Student: The target is a DUF465 domain-containing protein from Nitrospinota: MEIKKETLEKILNSDPNFERLYSEHSKLEIKIEDLNKIRFPTTGEEIEKKQHQKQKLALKDKMELILNQAK

The starting nanobody, numbered sequentially along its chain, is: QVQLVESGGALVQPGGSLRLSCAASGFTLGRFYTRWYRQAPGKEREWVAGMLPDESSGSYEDSVKGRFTISRDDARNTVYLQMNSLKPEDTAVYYCNVIGGEIYWGQGTQVTVSS

The predicted pose of the binder on its target:
């Protein structure tokens, strides 16, 4: 995936639906980062992290499709 | 609780300069996409500048490019908008905005460019 910074910012600042996806992706990044700070995570915390990572990937794929259409 | 507080808006003469500040509390600003918007009387709110979380340089709306600079001070958890060569058409309420999971707005700060 090649996402130019300029294309990302153009769409992010003009498309409310893309903004929502970006915001949700950011939320998952925060949750994953917080879980990564745990030195010895529980099984539940490992499962939660994997679920967030799967959701984040799905959002990234959706955003990439939108950005490719904007080319 | 997340808060964004703008400051630095003032009345200035054409050609003047101002620096706007947006201090954040409740999260680390540098992790997120930070934007400045403005709304002139009778107009729609418009994007002015943005800074991606891992960047030291910003992006700008065409009419302000070369005159305005967005920057971030991570130690103070604050983003700035340096506004030079101000024109009457820059008169607006300026808003700080952050996409950090949720989308957060500040209260706005008034900039008036008038002789």
């Amino acid at each position: 995936m090649e996402i130019k910074k300029e294309t990302l910012e153009k769409i992010l600042n003009s498309d409310p639906n893309f903004e929502r996806l970006y915001s949700e992706h950011s939320k998952l990044e925060i949750k994953i980062e917080d879980l990564n700070k745990i030195r010895f995570p529980t099984t539940g915390e490992e499962i939660e992290k994997k679920q967030h990572q799967k959701q984040k990937l799905a959002l990234k794929d959706k955003m990439e499709l939108i950005l490719n259409q904007a080319k | 609780q997340v808060q964004l507080v703008e400051s630095g808006g003032a009345l200035v003469q054409p050609g003047g300069s101002l620096r706007l500040s947006c201090a954040a509390s409740g999260f680390t600003l540098g992790r997120f996409y930070t934007r400045w918007y403005r709304q002139a009387p009778g107009k729609e709110r418009e994007w002015v500048a943005g800074m991606l979380p891992d960047e030291s340089s910003g992006s700008y709306e065409d009419s302000v490019k070369g005159r305005f600079t967005i920057s971030r001070d991570d130690a103070r958890n604050t983003v700035y908008l340096q506004m030079n060569s101000l024109k009457p058409e820059d008169t607006a309420v300026y808003y700080c905005n952050v996409i950090g999971g949720e989308i957060y707005w500040g209260q706005g700060t008034q900039v008036t460019v008038s002789s």

Tutor: Every structure and binding effect we discuss is a computed prediction rather than a measurement.

Student: What does E55D/G100Y do to the starting nanobody?

Tutor: Predicted affinity rises, and this variant becomes the current lead. In CDR2, the shorter D55 keeps the salt bridge to target K5. In CDR3, G100 only grazes target S26 and I30, whereas Y100 rests against I30. Binder L52 also gains contact with target L8. Covering more hydrophobic surface may help, but neither mutation is tested alone.

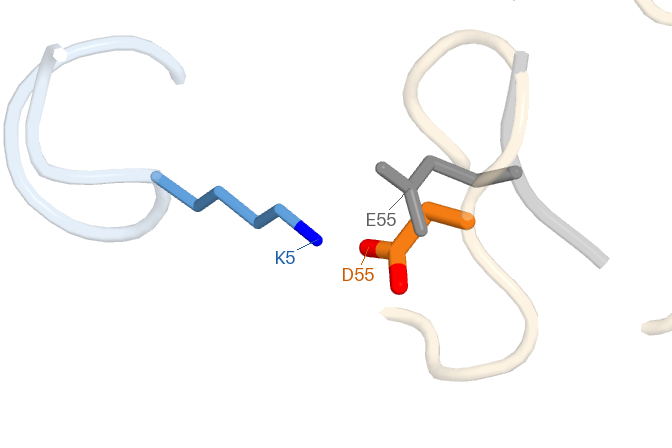
E55D beside target K5, with the old side chain gray, the new one orange and target residues blue. Here and below, any dashes link polar atoms that lie close in one sampled model; the discussion ignores those that don't recur across predictions.

Student: What happens with F32V/I103V?

Tutor: It is a poorer predicted binder. In CDR1, F32 lies against target I30, a contact the smaller valine fails to hold. V103 still meets target E19, but binder G101 loses its backbone hydrogen bond to target S23, and binder E102 its packing against target K27.

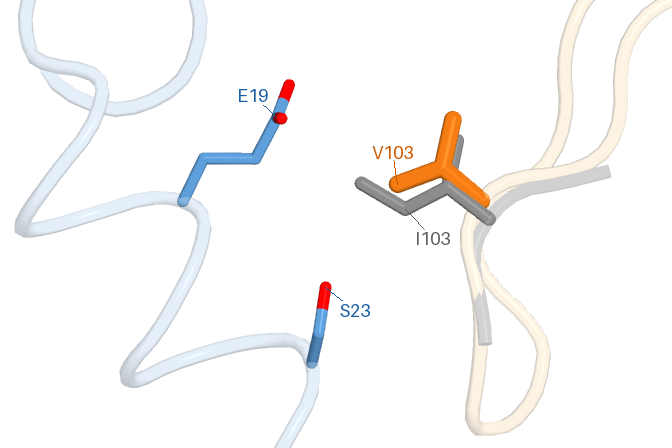
I103V with target E19 and S23.

Student: And L52Q/G101W?

Tutor: Predicted affinity falls sharply. In the current lead, L52 sits against target K5, L8 and E9, while the G101 backbone hydrogen-bonds to target S23 and S26. The variant has no reliable docked arrangement, so added polarity at 52 and bulk at 101 are only possible causes.

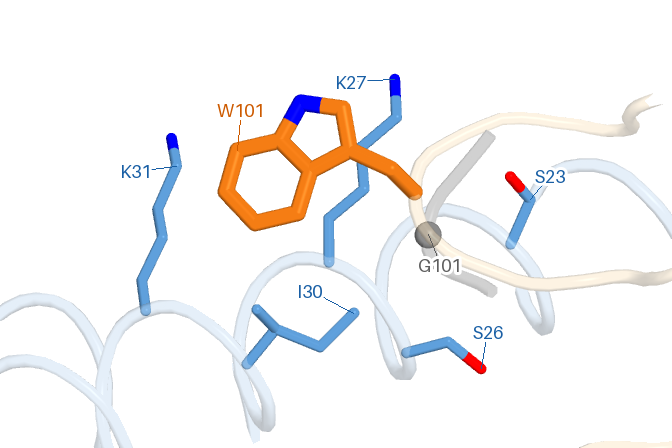
G101W with target S23, S26, K27, I30 and K31.

Student: How does R31D/F32L fare in CDR1?

Tutor: The pair is predicted to be harmful. R31 forms a salt bridge with target E33 and F32 touches target I30, but neither replacement keeps a stable contact. Aspartate probably suits this acidic neighbourhood poorly. Binder D55 also ends up near target E9, another negative charge.

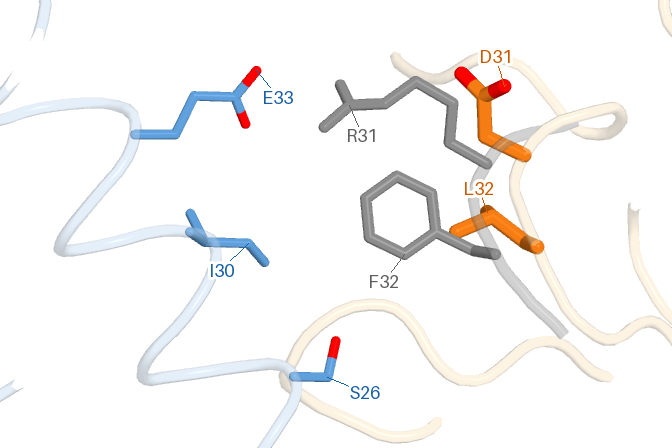
R31D/F32L with target S26, I30 and E33.

Student: What about S59N/I99L/Y100W?

Tutor: That is a much poorer predicted binder. N59 in CDR2 touches target E9 without serine's hydrogen bond. In CDR3, position 99 shifts from target Y22 and S23 to E19 and Y22, and W100 hardly reaches target I30. Binder Y33, G101 and E102 each lose a contact too, suggesting a widely disturbed fit.

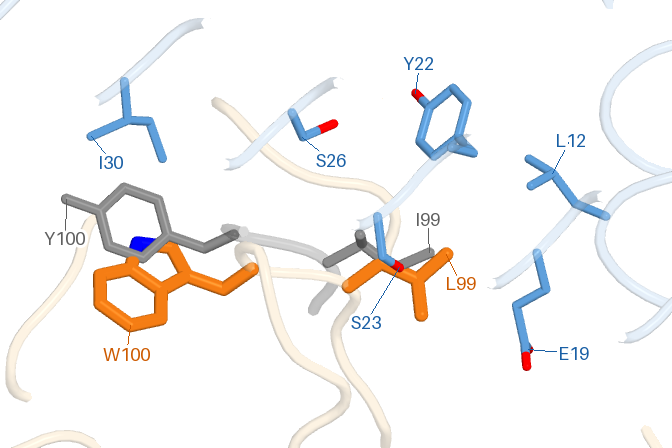
I99L/Y100W with target L12, E19, Y22, S23, S26 and I30.

Student: What comes of S59G/G101E?

Tutor: It is predicted to be harmless but brings no gain, so the current lead stays. G59 hydrogen-bonds to target E9 through its backbone, standing in for serine. E101 trades backbone bonds to target S23 and S26 for packing against K27 and I30, while the backbone of binder Y100 picks up S26. These exchanges may roughly cancel.

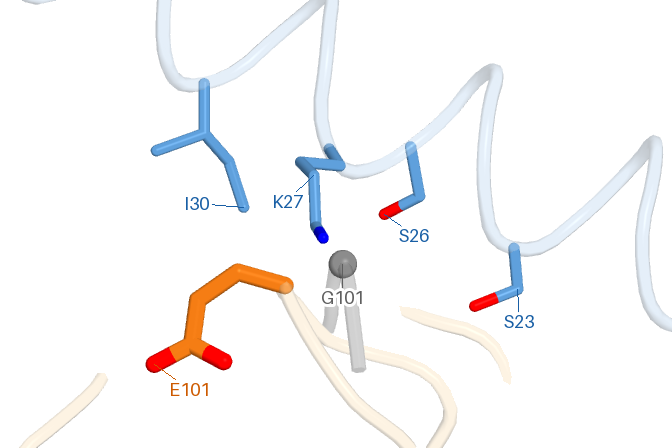
G101E with target S23, S26, K27 and I30.

Student: How about F32M/G50Y?

Tutor: Predicted affinity falls steeply. M32 retains the contact with target I30. In CDR2, G50 scarcely meets target E9, whereas Y50 presses against it and hydrogen-bonds to the backbone of target K5. However, binder Y33, R35 and L52 lose contacts with target E9, N13 and L8, respectively. The large ring may make its own contacts at its neighbours' expense.

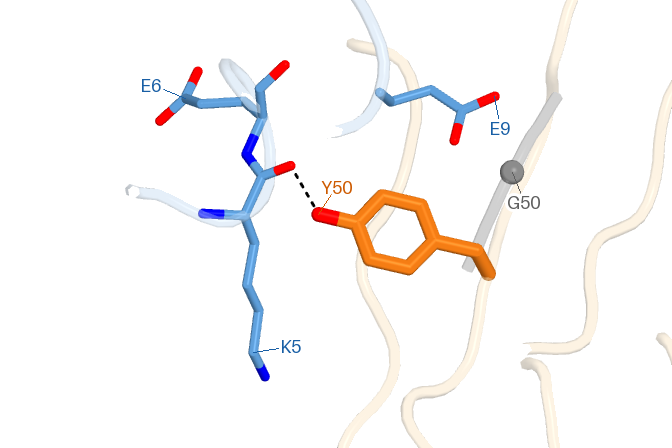
G50Y with target K5, E6 and E9.

Student: What does F32L/D55Y/I103V give?

Tutor: A poorer predicted binder. L32 and V103 still reach target I30 and E19, but Y55 replaces the salt bridge to target K5 with simple packing. Binder E102 also loses its salt bridge to target K27. Binder R31 gains one with target D34, though close to the positive K37, which may not repay those losses.

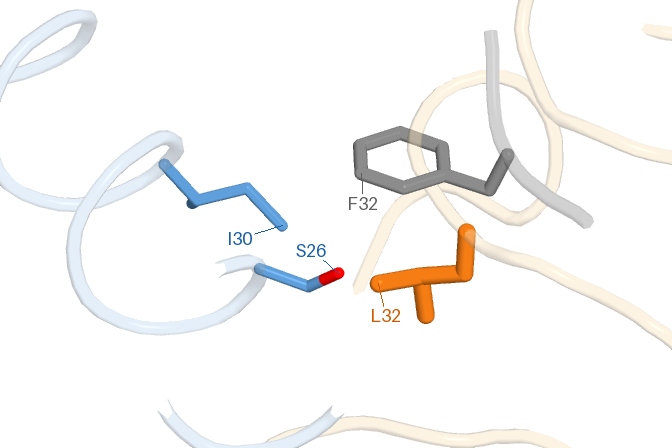
F32L with target S26 and I30.

Student: And S59P/Y100R?

Tutor: Together they are predicted to be harmful. P59 lies against target E6 and E9, but proline cannot donate the hydrogen bond that serine makes to E9. R100 only brushes target S26 and I30, so it seems a worse partner than tyrosine for the hydrophobic I30.

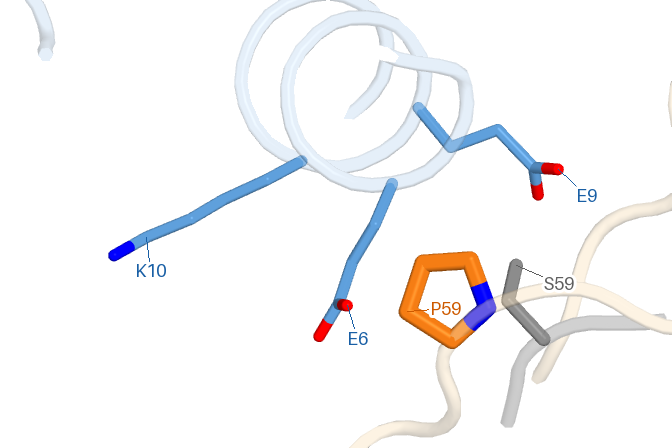
S59P with target E6, E9 and K10.

Student: What happens with D54Y/S59R/I99V?

Tutor: Predicted affinity rises, and all three are carried into the current lead. R59 replaces serine's hydrogen bond with a salt bridge to target E9 and lies along K5 and E6. V99 leaves target Y22 for E19 and adds a backbone hydrogen bond to S23. Y54 skims target E29 and E33, where aspartate has no lasting contact. The new charge pair plausibly helps, but other contacts shift too: binder F32 gains target S23 and S26, while binder Y100 loses I30.

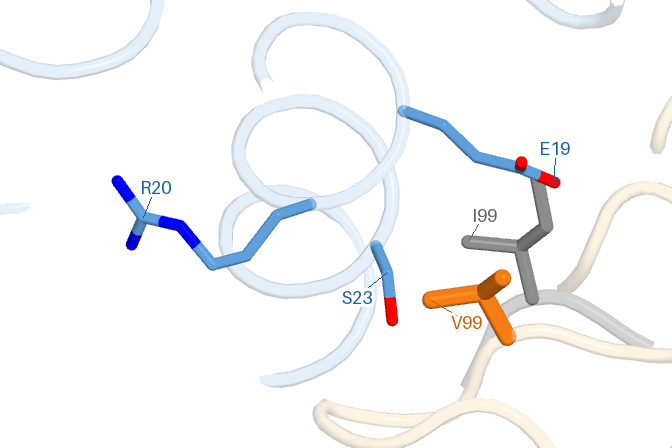
I99V with target E19, R20 and S23, the old binder laid onto the new pose.

Student: How does G50N/L52N/Y54R do?

Tutor: It is a far poorer predicted binder. Of the three CDR2 residues replaced, only L52 has substantial contacts, with target K5, L8 and E9. Losing that nonpolar side chain could matter, but the variant cannot be placed on the target with confidence, so no new contacts explain the result.

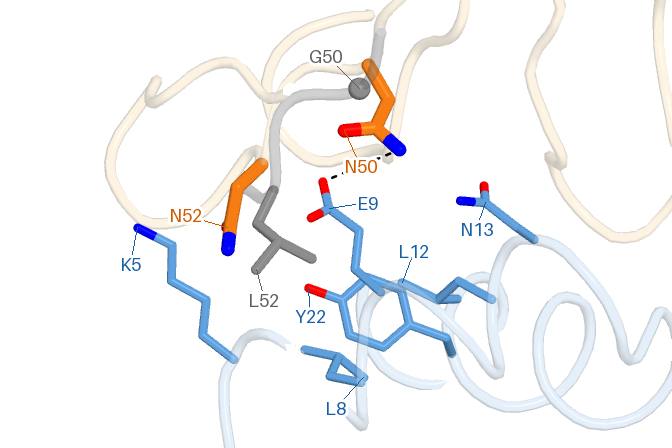
G50N/L52N with target K5, L8, E9, L12, N13 and Y22.

Student: What about R31F/F32V/S57E?

Tutor: This set is predicted to be very harmful. F31 gives up arginine's salt bridge to target E33, along with the packing on I30 and backbone bond to S26. V32 loses phenylalanine's contacts with target S23, S26, K27 and I30. Position 57 makes no persistent contact either way, so the CDR1 losses are the likelier cause.

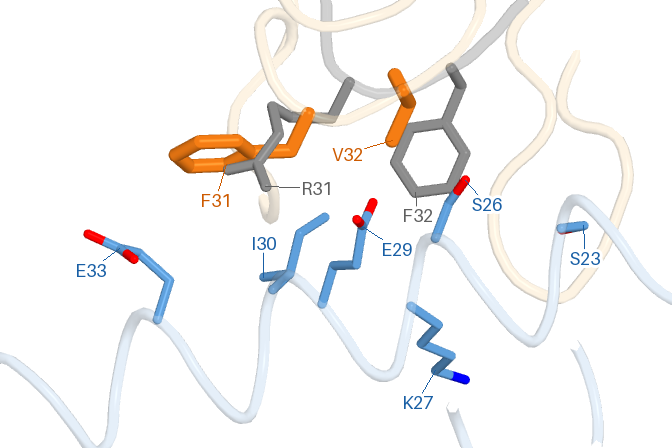
R31F/F32V with target S23, S26, K27, E29, I30 and E33.

Student: And F32V/V99L/E102G?

Tutor: It is a better predicted binder and becomes the current lead. V32 again sheds most of the ring's contacts, but binder R31 remains and adds a salt bridge to target D34, albeit near K37. L99 keeps the packing against target E19 and S23 while losing the backbone bond to S23. G102 makes its own backbone bond to S23, where glutamate had become idle. F32V and L99 both appear in earlier losing variants, so their effects may depend on the surrounding residues.

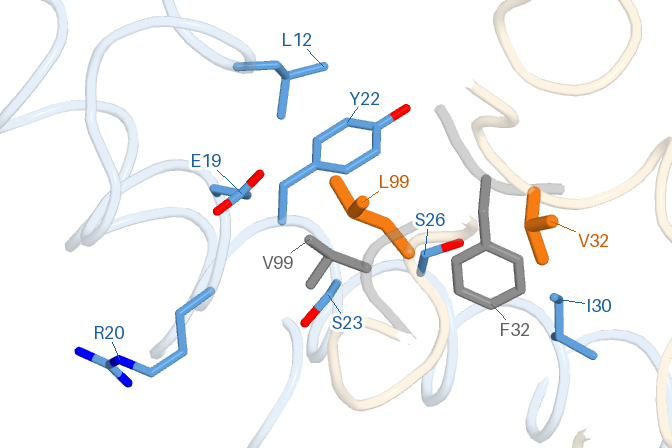
F32V/V99L with target L12, E19, R20, Y22, S23, S26 and I30.

Student: What does R31M/L99H do?

Tutor: Predicted affinity falls a long way. M31 rests against target E29, I30 and E33 but cannot form arginine's salt bridges to E33 and D34. Binder Y54 also loses the hydrogen bond it now makes to E33. H99 touches target E19 and S23 as leucine does, which points toward the lost charge, although histidine may carry its own cost.

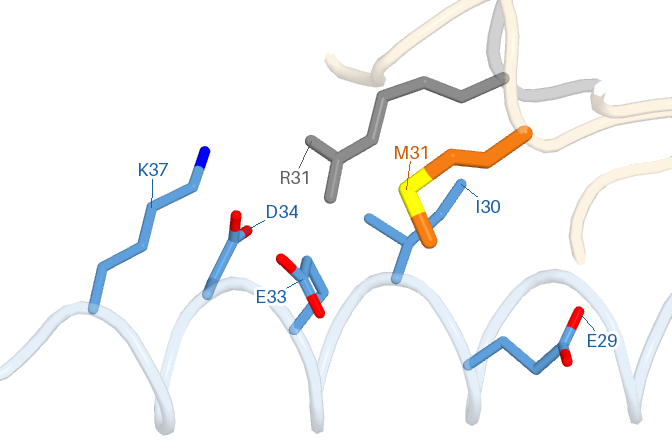
R31M with target E29, I30, E33, D34 and K37.

Student: How does L52N/R59K/Y100W fare?

Tutor: It is predicted to be strongly harmful. N52 keeps just a glancing contact with target L8, losing K5 and E9. K59 is still positive, yet lacks arginine's salt bridge to target E9 and contact with E6. Y100 touches both target K27 and I30 in the current lead, while W100 holds only K27. All three sites lose something, so the cost may be shared.

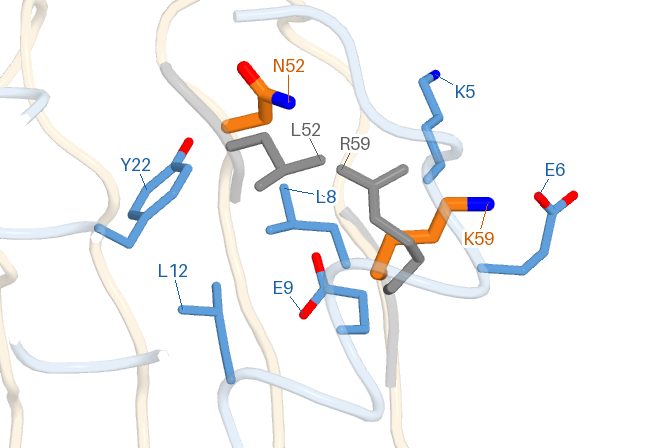
L52N/R59K with target K5, E6, L8, E9, L12 and Y22.

Student: What comes of P53E/G102T?

Tutor: The pair is predicted to be helpful and joins the current lead. In CDR2, P53 hardly meets target Y22, whereas E53 lies against it and forms a hydrogen bond, as suits a carboxylate beside a tyrosine hydroxyl. T102 keeps the backbone bond to target S23, and the backbones of binder Y100 and G101 now bond to S23 too. Either loop could supply the gain.

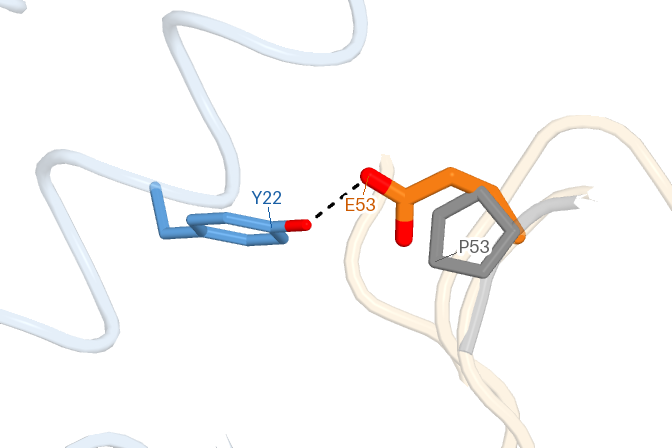
P53E with target Y22.

Student: And R31K/Y54D/G101E?

Tutor: Predicted affinity falls greatly. In the current lead, R31 pairs with target E33 and D34, Y54 hydrogen-bonds to E33, and the G101 backbone bonds to target S23. The variant has no trustworthy pose to compare. D54 might be repelled by target E33, and lysine may not reproduce arginine's pairing, but both ideas are inferences.

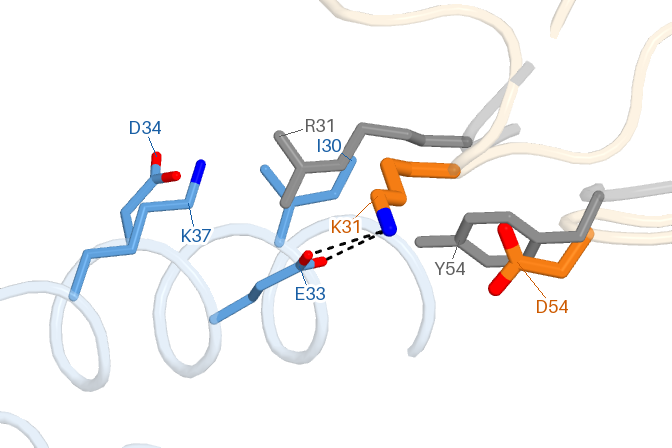
R31K/Y54D with target I30, E33, D34 and K37.

Student: Which design is best overall?

Tutor: The one carrying F32V/P53E/D54Y/E55D/S59R/I99L/G100Y/E102T relative to the start. It is a far better predicted binder than the starting nanobody, with a confidently modelled interface. Its sequence is: QVQLVESGGALVQPGGSLRLSCAASGFTLGRVYTRWYRQAPGKEREWVAGMLEYDSSGRYEDSVKGRFTISRDDARNTVYLQMNSLKPEDTAVYYCNVLYGTIYWGQGTQVTVSS

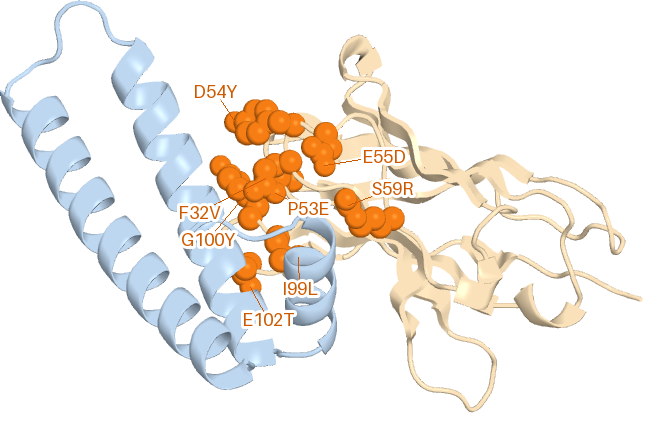
The whole final complex, with the target pale blue, the binder pale orange and side chains that differ from the start as orange spheres.

Student: What does this target want from a binder?

Tutor: The mutations come in groups, so preferences at single positions are inferred. The predictions favor complementary charges along the target's helices: binder R31 for target E33 and D34, R59 for target E9, and an acid at 55 for target K5. They favor nonpolar L52 against target L8, and Y100 against target K27 and I30.

Hydrogen bonds complete the modelled fit, from binder E53 to target Y22, Y54 to target E33, and the backbone of 100 to 102 to target S23. Aliphatic side chains at binder 99 and 103 cover target E19. Binder Y33, R35 and W47 together engage target E9, L12, N13 and E19, though no variant tests replacements there.

The predictions disfavor variants that replace R31, even with lysine, make 52 polar, enlarge G50, or put tryptophan or arginine at 100. Binder positions 32 and 102 appear more adaptable, provided the surrounding salt bridges and backbone hydrogen bonds survive.